The target was acyl carrier protein from Pseudomonadota: MSDTPIRDTVLRALGEAVPDADVGHLDPDRRLRDQLDYFDSIDFLNFVEGLHKAFNLDIPERDYPQLATLAGCIDYLQTRLAAR

The starting binder was a nanobody: QVQLQESGGGLVQPGGSLRLSCAASGSISGIHLMGWYRQAPGKQREPVAISLSSKPNRYAEPVKGRFTISRDNAQNKVYLQMNSLKPEDTAVYYCWLFDLDTLGESWGQGTQVTVSS

Computed backbone of the complex, before any changes:
């Protein structure tokens, strides 16, 4: 996929935020919470911080709903990175 | 699912004040964000104020110093105190909630605020 480096980085950040997560079988269009065991609010916040660090990108809270799915994360990051 | 109900909108003269209220009901668990957006005719919906539990509240630049968001976590309510209102504040104001456990987003039906002489 043309977005493979972004996708790989997102999956790495997700795995760091939720160390027991199986990130290899995510449906890109389903909510992350619905596919991952023991994924809570703190895990989501750690995931967002991981994305902030990996991409050197401030992610305002108003954008968090776009990060609810893997596809949403990839699309959001593609857009934000293209704009800088 | 979460249901959001706004109240407190209306017609007010420039320089006046209004207080918006929003009550959230339904299945709310864990940490969640609440806030207010607005949409003026012909414009995109835009954030106004977002209540952050462990950080200072976030405000859109045009409303800083005039609007104050506050929250009653025990009753899952959020308020927007709007002072020194200007005609440019005329919009439909929407309550917003994002549940960080479920990653679910919810919107109210909106309440009209009209600032006109």
């Amino acid at each position: 996929m043309s977005d493979t480096p972004i996708r790989d980085t997102v999956l790495r950040a997700l795995g760091e935020a939720v160390p027991d997560a199986d990130v290899g079988h995510l449906d890109p269009d389903r909510r992350l919470r619905d596919q991952l065991d023991y994924f809570d609010s703190i895990d989501f916040l750690n995931f967002v911080e991981g994305l902030h660090k990996a991409f050197n990108l401030d992610i305002p809270e108003r954008d968090y709903p776009q990060l609810a799915t893997l596809a949403g994360c990839i699309d959001y990051l593609q857009t934000r990175l293209a704009a800088r | 699912q979460v249901q959001l109900q706004e109240s407190g909108g209306g017609l007010v003269q420039p320089g006046g004040s209004l207080r918006l209220s929003c009550a959230a009901s339904g299945s709310i668990s864990g940490i969640h964000l609440m806030g207010w957006y607005r949409q003026a005719p012909g414009k995109q919906r835009e954030p106004v104020a977002i209540s952050l539990s462990s950080k200072p509240n976030r405000y859109a630049e045009p409303v800083k110093g005039r609007f104050t968001i506050s929250r009653d976590n025990a009753q899952n309510k959020v308020y927007l105190q709007m002072n020194s209102l200007k005609p440019e504040d005329t919009a439909v104001y929407y309550c917003w909630l994002f549940d960080l456990d479920t990653l679910g987003e919810s919107w109210g039906q909106g309440t009209q605020v009209t600032v006109s002489s």

Residues are numbered sequentially along each chain, not by an antibody scheme. Every structure and every effect on binding described here was computed, not measured.

The site combined a hydrophobic patch (target Phe44, Leu45, Tyr64, Pro65 and Ala68) with polar residues (target Arg31, Arg33, Ser41, Glu61 and Arg62). The binder's CDR3 covered the patch, while CDR2 faced target Glu61 and Arg62. Each mutant was made from the best design so far, called the baseline.

Carrying R58Y and F98P, the binder was predicted to bind far worse than the start. Binder Arg58 had formed a salt bridge with target Glu61, and binder Phe98 had rested against target Phe44, Tyr64 and Pro65. Tyrosine lacks the charge, and proline lacks the aromatic ring and constrains the backbone, so either could have hurt. The mutant could not be placed reliably on the target.

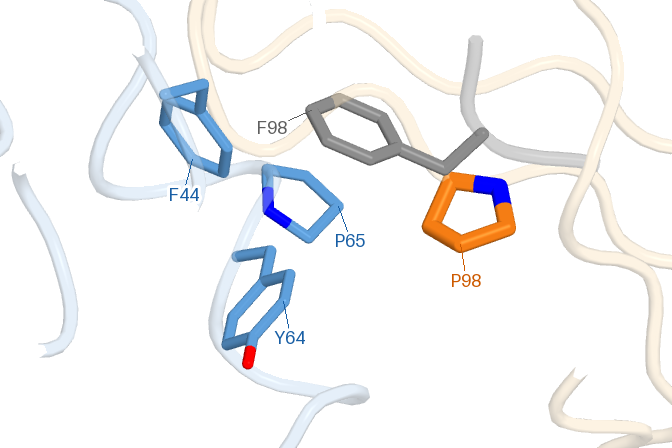
F98P laid onto the earlier pose near target Phe44, Tyr64 and Pro65, with the old side chain gray, the new one orange and target residues blue. The close-ups each come from a single predicted structure, whose polar contacts are dashed; the text goes by what most predictions agree on, which may be fewer bonds.

The mutant with F98L and D101A was classed by prediction as strongly affinity-lowering. In CDR3, Asp101 had hydrogen-bonded to target Arg33 and Ser41. Alanine cannot accept a side-chain hydrogen bond, and leucine offers the patch less surface than phenylalanine, although no dependable structure emerged to check either explanation.

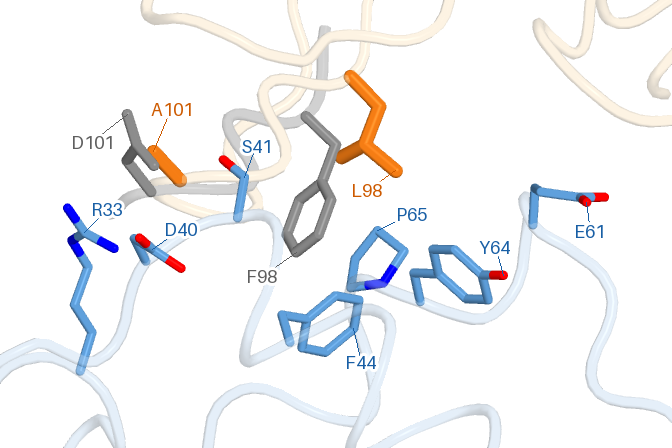
D101A and F98L with target Arg33, Ser41, Phe44 and Tyr64.

Introducing L52G and G104Y gave a predicted improvement in binding. In CDR2, Gly52 gave up most of leucine's contact with target Glu61. In CDR3, Tyr104 lay against target Arg31, which glycine had only grazed, and an aromatic ring plausibly suited that flat, charged side chain. Binder Lys55 and Arg58 lost their salt bridges to Glu61, while the backbone of binder Ser53 gained a hydrogen bond to it. Neither substitution could be credited alone, and both entered the baseline.

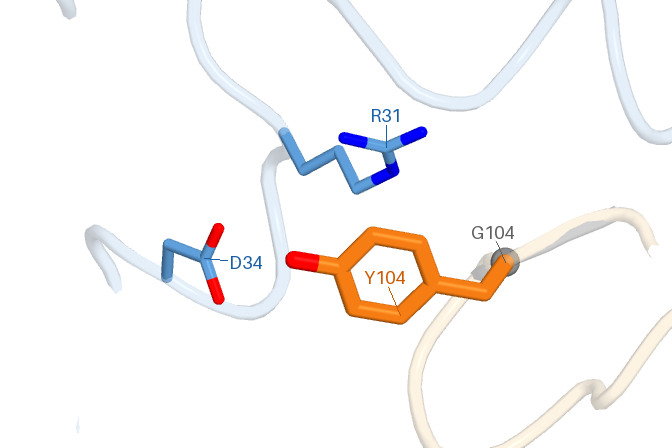
G104Y with target Arg31 and Asp34.

With I50Y and K55R, modelled affinity fell far below the baseline. Binder Ile50 had touched target Arg62, and binder Lys55 had engaged target Asp58, Ile59 and Glu61. The nanobody now sat differently, with its Tyr50 against target Leu45 and its Arg55 salt-bridged to target Asp43. The loss may have reflected this rearrangement more than either side chain's local fit.

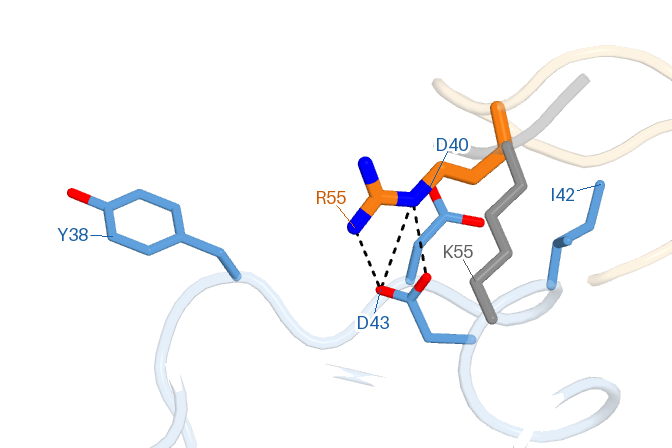
K55R with target Asp40, Ile42 and Asp43, the old binder laid onto the new pose.

Given D101T and E105L, predicted binding dropped sharply. Binder Asp101 had contacted target Asp40 and hydrogen-bonded to the backbone of Ser41, while binder Glu105 had leaned on target Pro65. The new contacts were uncertain, but threonine may have been a poor replacement for a carboxylate beside the target backbone.

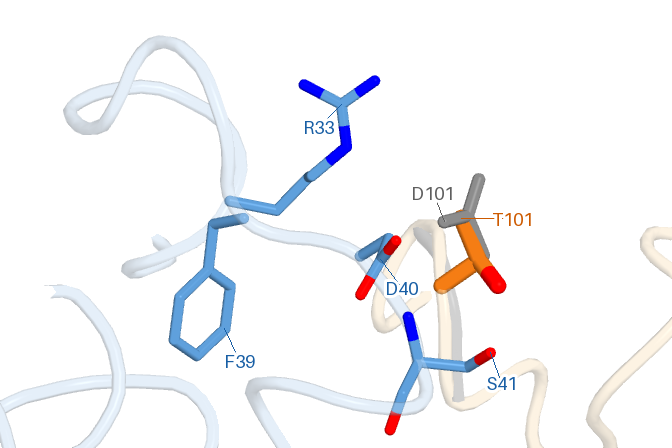
D101T laid onto the earlier pose near target Arg33, Asp40 and Ser41.

Bearing L103Q and E105W, the binder was computed to be severely impaired in binding. Its Leu103 had nestled among target Arg33, Phe44 and Ala68. Polar glutamine probably suited that spot poorly, and tryptophan may have crowded target Pro65, though the mutant's position remained unresolved.

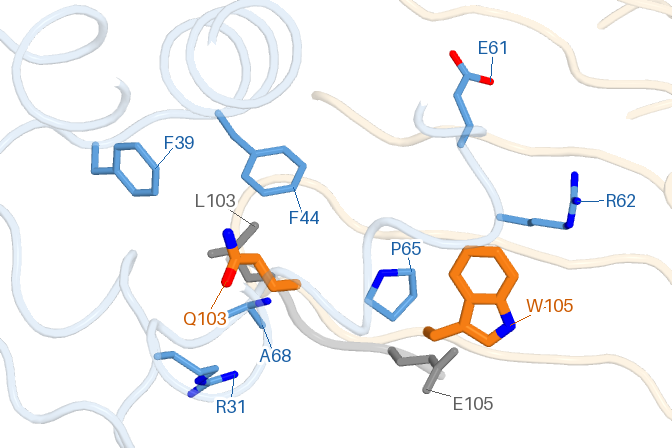
L103Q and E105W with target Arg31, Phe44, Pro65 and Ala68.

The W96R and D101S mutant was predicted to lower affinity greatly. Binder Trp96 had lain against target Pro65, a favorable pairing of rings. No trustworthy complex resulted, perhaps because arginine brought charge to a nonpolar contact, or because serine could not reproduce the aspartate's bond to target Ser41.

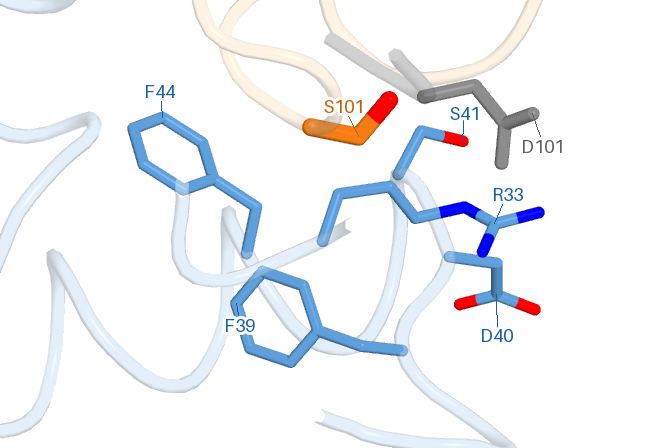
D101S laid onto the earlier pose near target Arg33, Asp40 and Ser41.

Introducing L33R and L100R brought a steep decline in expected binding. In CDR1, Leu33 had touched target Glu61 and Tyr64, and in CDR3, Leu100 had covered target Ser41, Phe44 and Leu45. The arginines could not be located with confidence, but burying a charge against the hydrophobic patch was a likely cost.

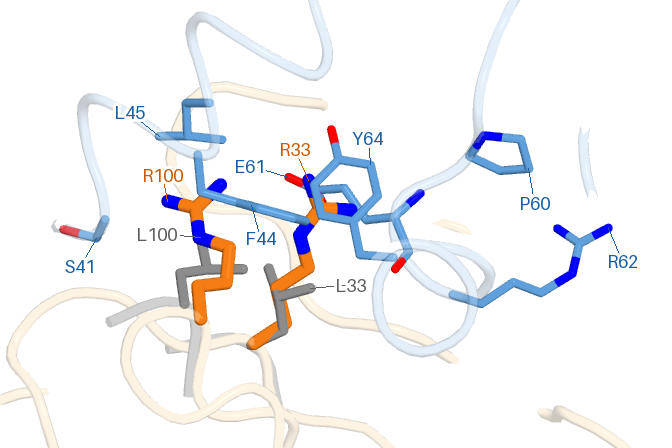
L100R and L33R laid onto the earlier pose near target Phe44, Leu45, Glu61 and Tyr64.

With G52F and K55R, predicted affinity increased over the baseline. Binder Phe52 reached target Leu45 and Glu61, where glycine had offered almost nothing. Binder Arg55 exchanged lysine's bonds to target Asp58 and Ile59 for a salt bridge with Glu61 and a hydrogen bond to Tyr64, and binder Arg58 regained its bridge to Glu61. K55R had fared badly alongside I50Y, so its effect may have depended on its neighbors. Both substitutions were kept.

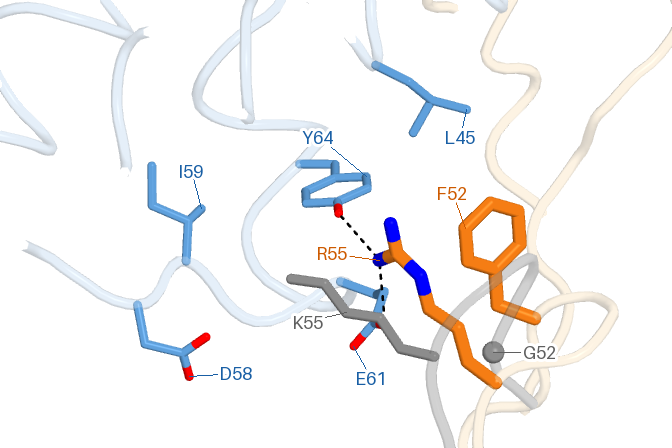
K55R and G52F with target Leu45, Asp58, Glu61 and Tyr64.

Given F98P and L103D, modelled binding fell heavily. Both binder residues had touched target Phe44, and Leu103 had also reached target Leu32, Phe39 and Ala68. Removing a ring and adding a charge presumably disrupted this nonpolar cluster, but no reliable arrangement was found.

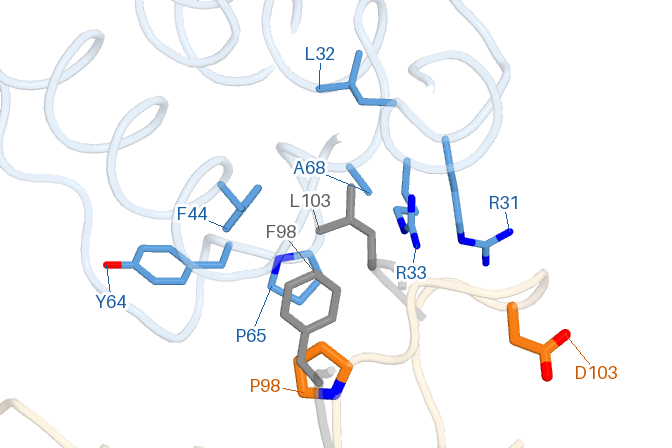
L103D and F98P laid onto the earlier pose near target Leu32, Phe44, Tyr64 and Ala68.

Carrying L100V and E105F, the binder was expected to bind far more weakly. The shorter valine may have fallen short of target Phe44 and Leu45, or phenylalanine may have fitted poorly where glutamate had met target Pro65. The structure was too uncertain to decide.

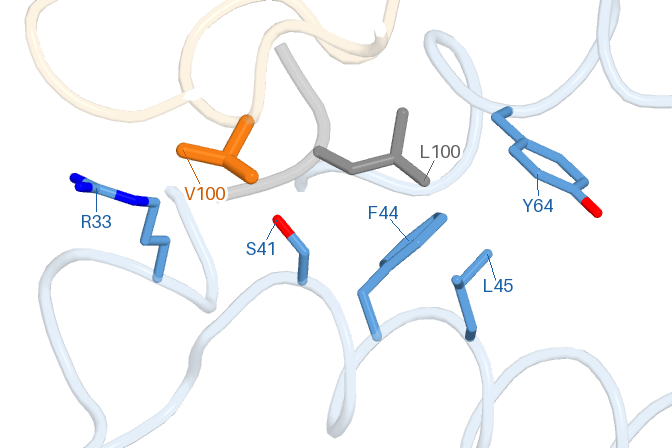
L100V with target Ser41, Phe44 and Leu45.

The L100Y and Y104W mutant came out as strongly affinity-lowering in the prediction. Both substitutions enlarged CDR3 side chains, one facing target Phe44 and Leu45 and the other target Arg31. Crowding was plausible, although there was no firm placement to show it.

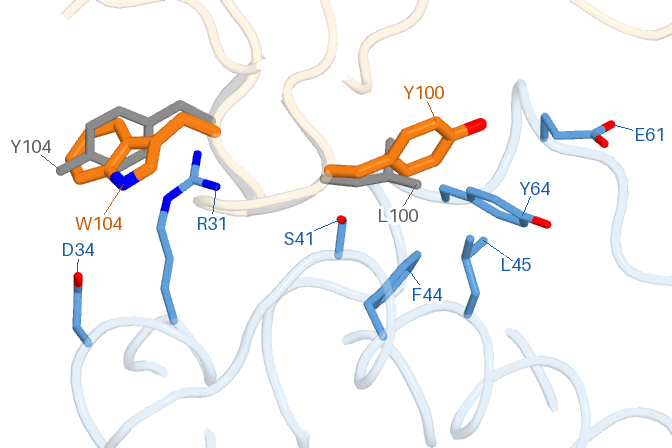
L100Y and Y104W with target Arg31, Phe44 and Leu45.

Introducing R58K and L100W produced a large predicted decline in binding. Lysine retained the charge that had paired with target Glu61, so suspicion fell more on the bulky tryptophan facing the hydrophobic patch. The new contacts could not be established.

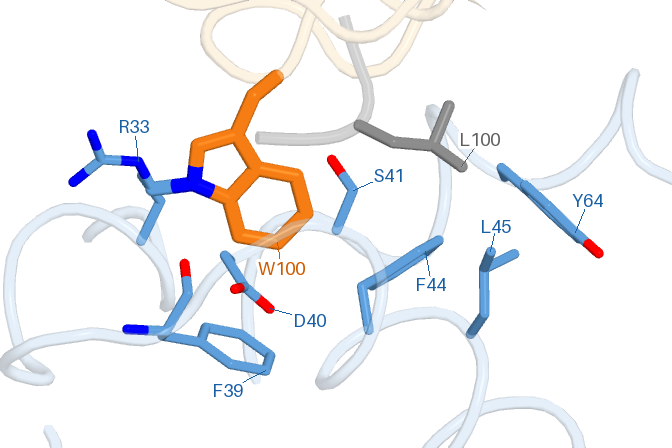
L100W with target Ser41, Phe44, Leu45 and Tyr64.

With L100V and Y104Q, computed affinity decreased greatly, and the complex was again poorly defined. Glutamine removed the ring that had met target Arg31, and valine shortened the reach toward target Phe44 and Leu45. Smaller, larger and charged replacements for binder Leu100 had all accompanied large losses, suggesting a close fit, though none was tested alone.

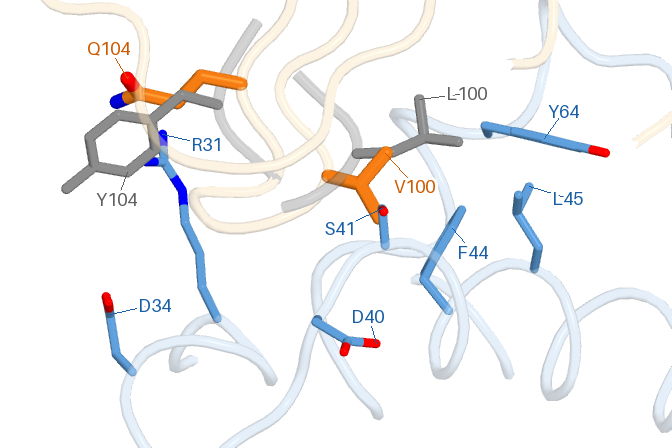
L100V and Y104Q with target Arg31, Phe44 and Leu45.

Given I50Y and R58K, predicted binding rose. Binder Tyr50 preserved isoleucine's contact with target Arg62 and added packing and a hydrogen bond to target Glu61, while binder Lys58 maintained the salt bridge there. Both had appeared earlier in poor mutants, which showed why a paired loss need not condemn each member. Both joined the baseline.

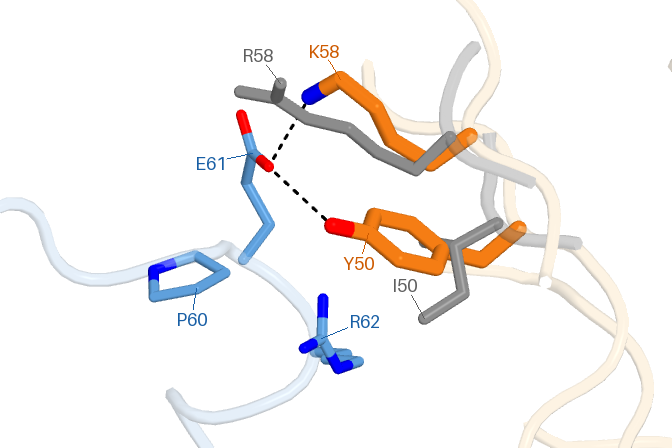
I50Y and R58K with target Pro60, Glu61 and Arg62.

Carrying Y50I and Y104H, the binder was about unchanged in predicted binding. Its Ile50 still touched target Arg62 but lost tyrosine's contacts with Glu61, and its His104 still lay against target Arg31. Binder Leu100 also lost contact with target Tyr64. The Tyr50 hydrogen bond thus seemed dispensable, unless histidine compensated. The baseline was retained.

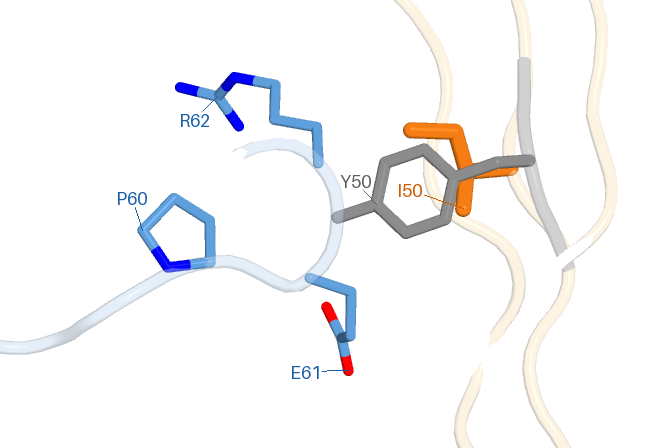
Y50I with target Pro60, Glu61 and Arg62.

The best design carried I50Y, L52F, K55R, R58K and G104Y, had a confidently modelled interface, and was predicted to bind far better than the start: QVQLQESGGGLVQPGGSLRLSCAASGSISGIHLMGWYRQAPGKQREPVAYSFSSRPNKYAEPVKGRFTISRDNAQNKVYLQMNSLKPEDTAVYYCWLFDLDTLYESWGQGTQVTVSS

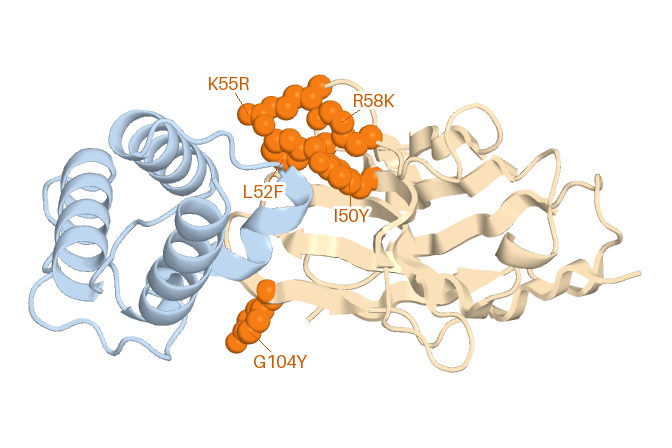
The whole final complex, with the target pale blue, the binder pale orange and the side chains that differ from the start as orange spheres.

Against this target, the predictions favored a hydrophobic CDR3 core of Phe98, Leu100 and Leu103 around target Phe44, with binder Trp96 and Glu105 beside target Pro65 and binder Asp101 at the backbone of target Ser41. Every mutant that altered one of these positions fared far worse, although paired substitutions left the individual costs unknown. The changes to avoid there appeared to be proline, buried charge, a different size at position 100 and loss of the carboxylate at 101.

The predicted gains came around that core. They favored an aromatic ring at binder position 104 against target Arg31, phenylalanine at 52 reaching target Leu45, tyrosine or isoleucine at 50 against target Arg62, and positive side chains at 55 and 58 converging on target Glu61.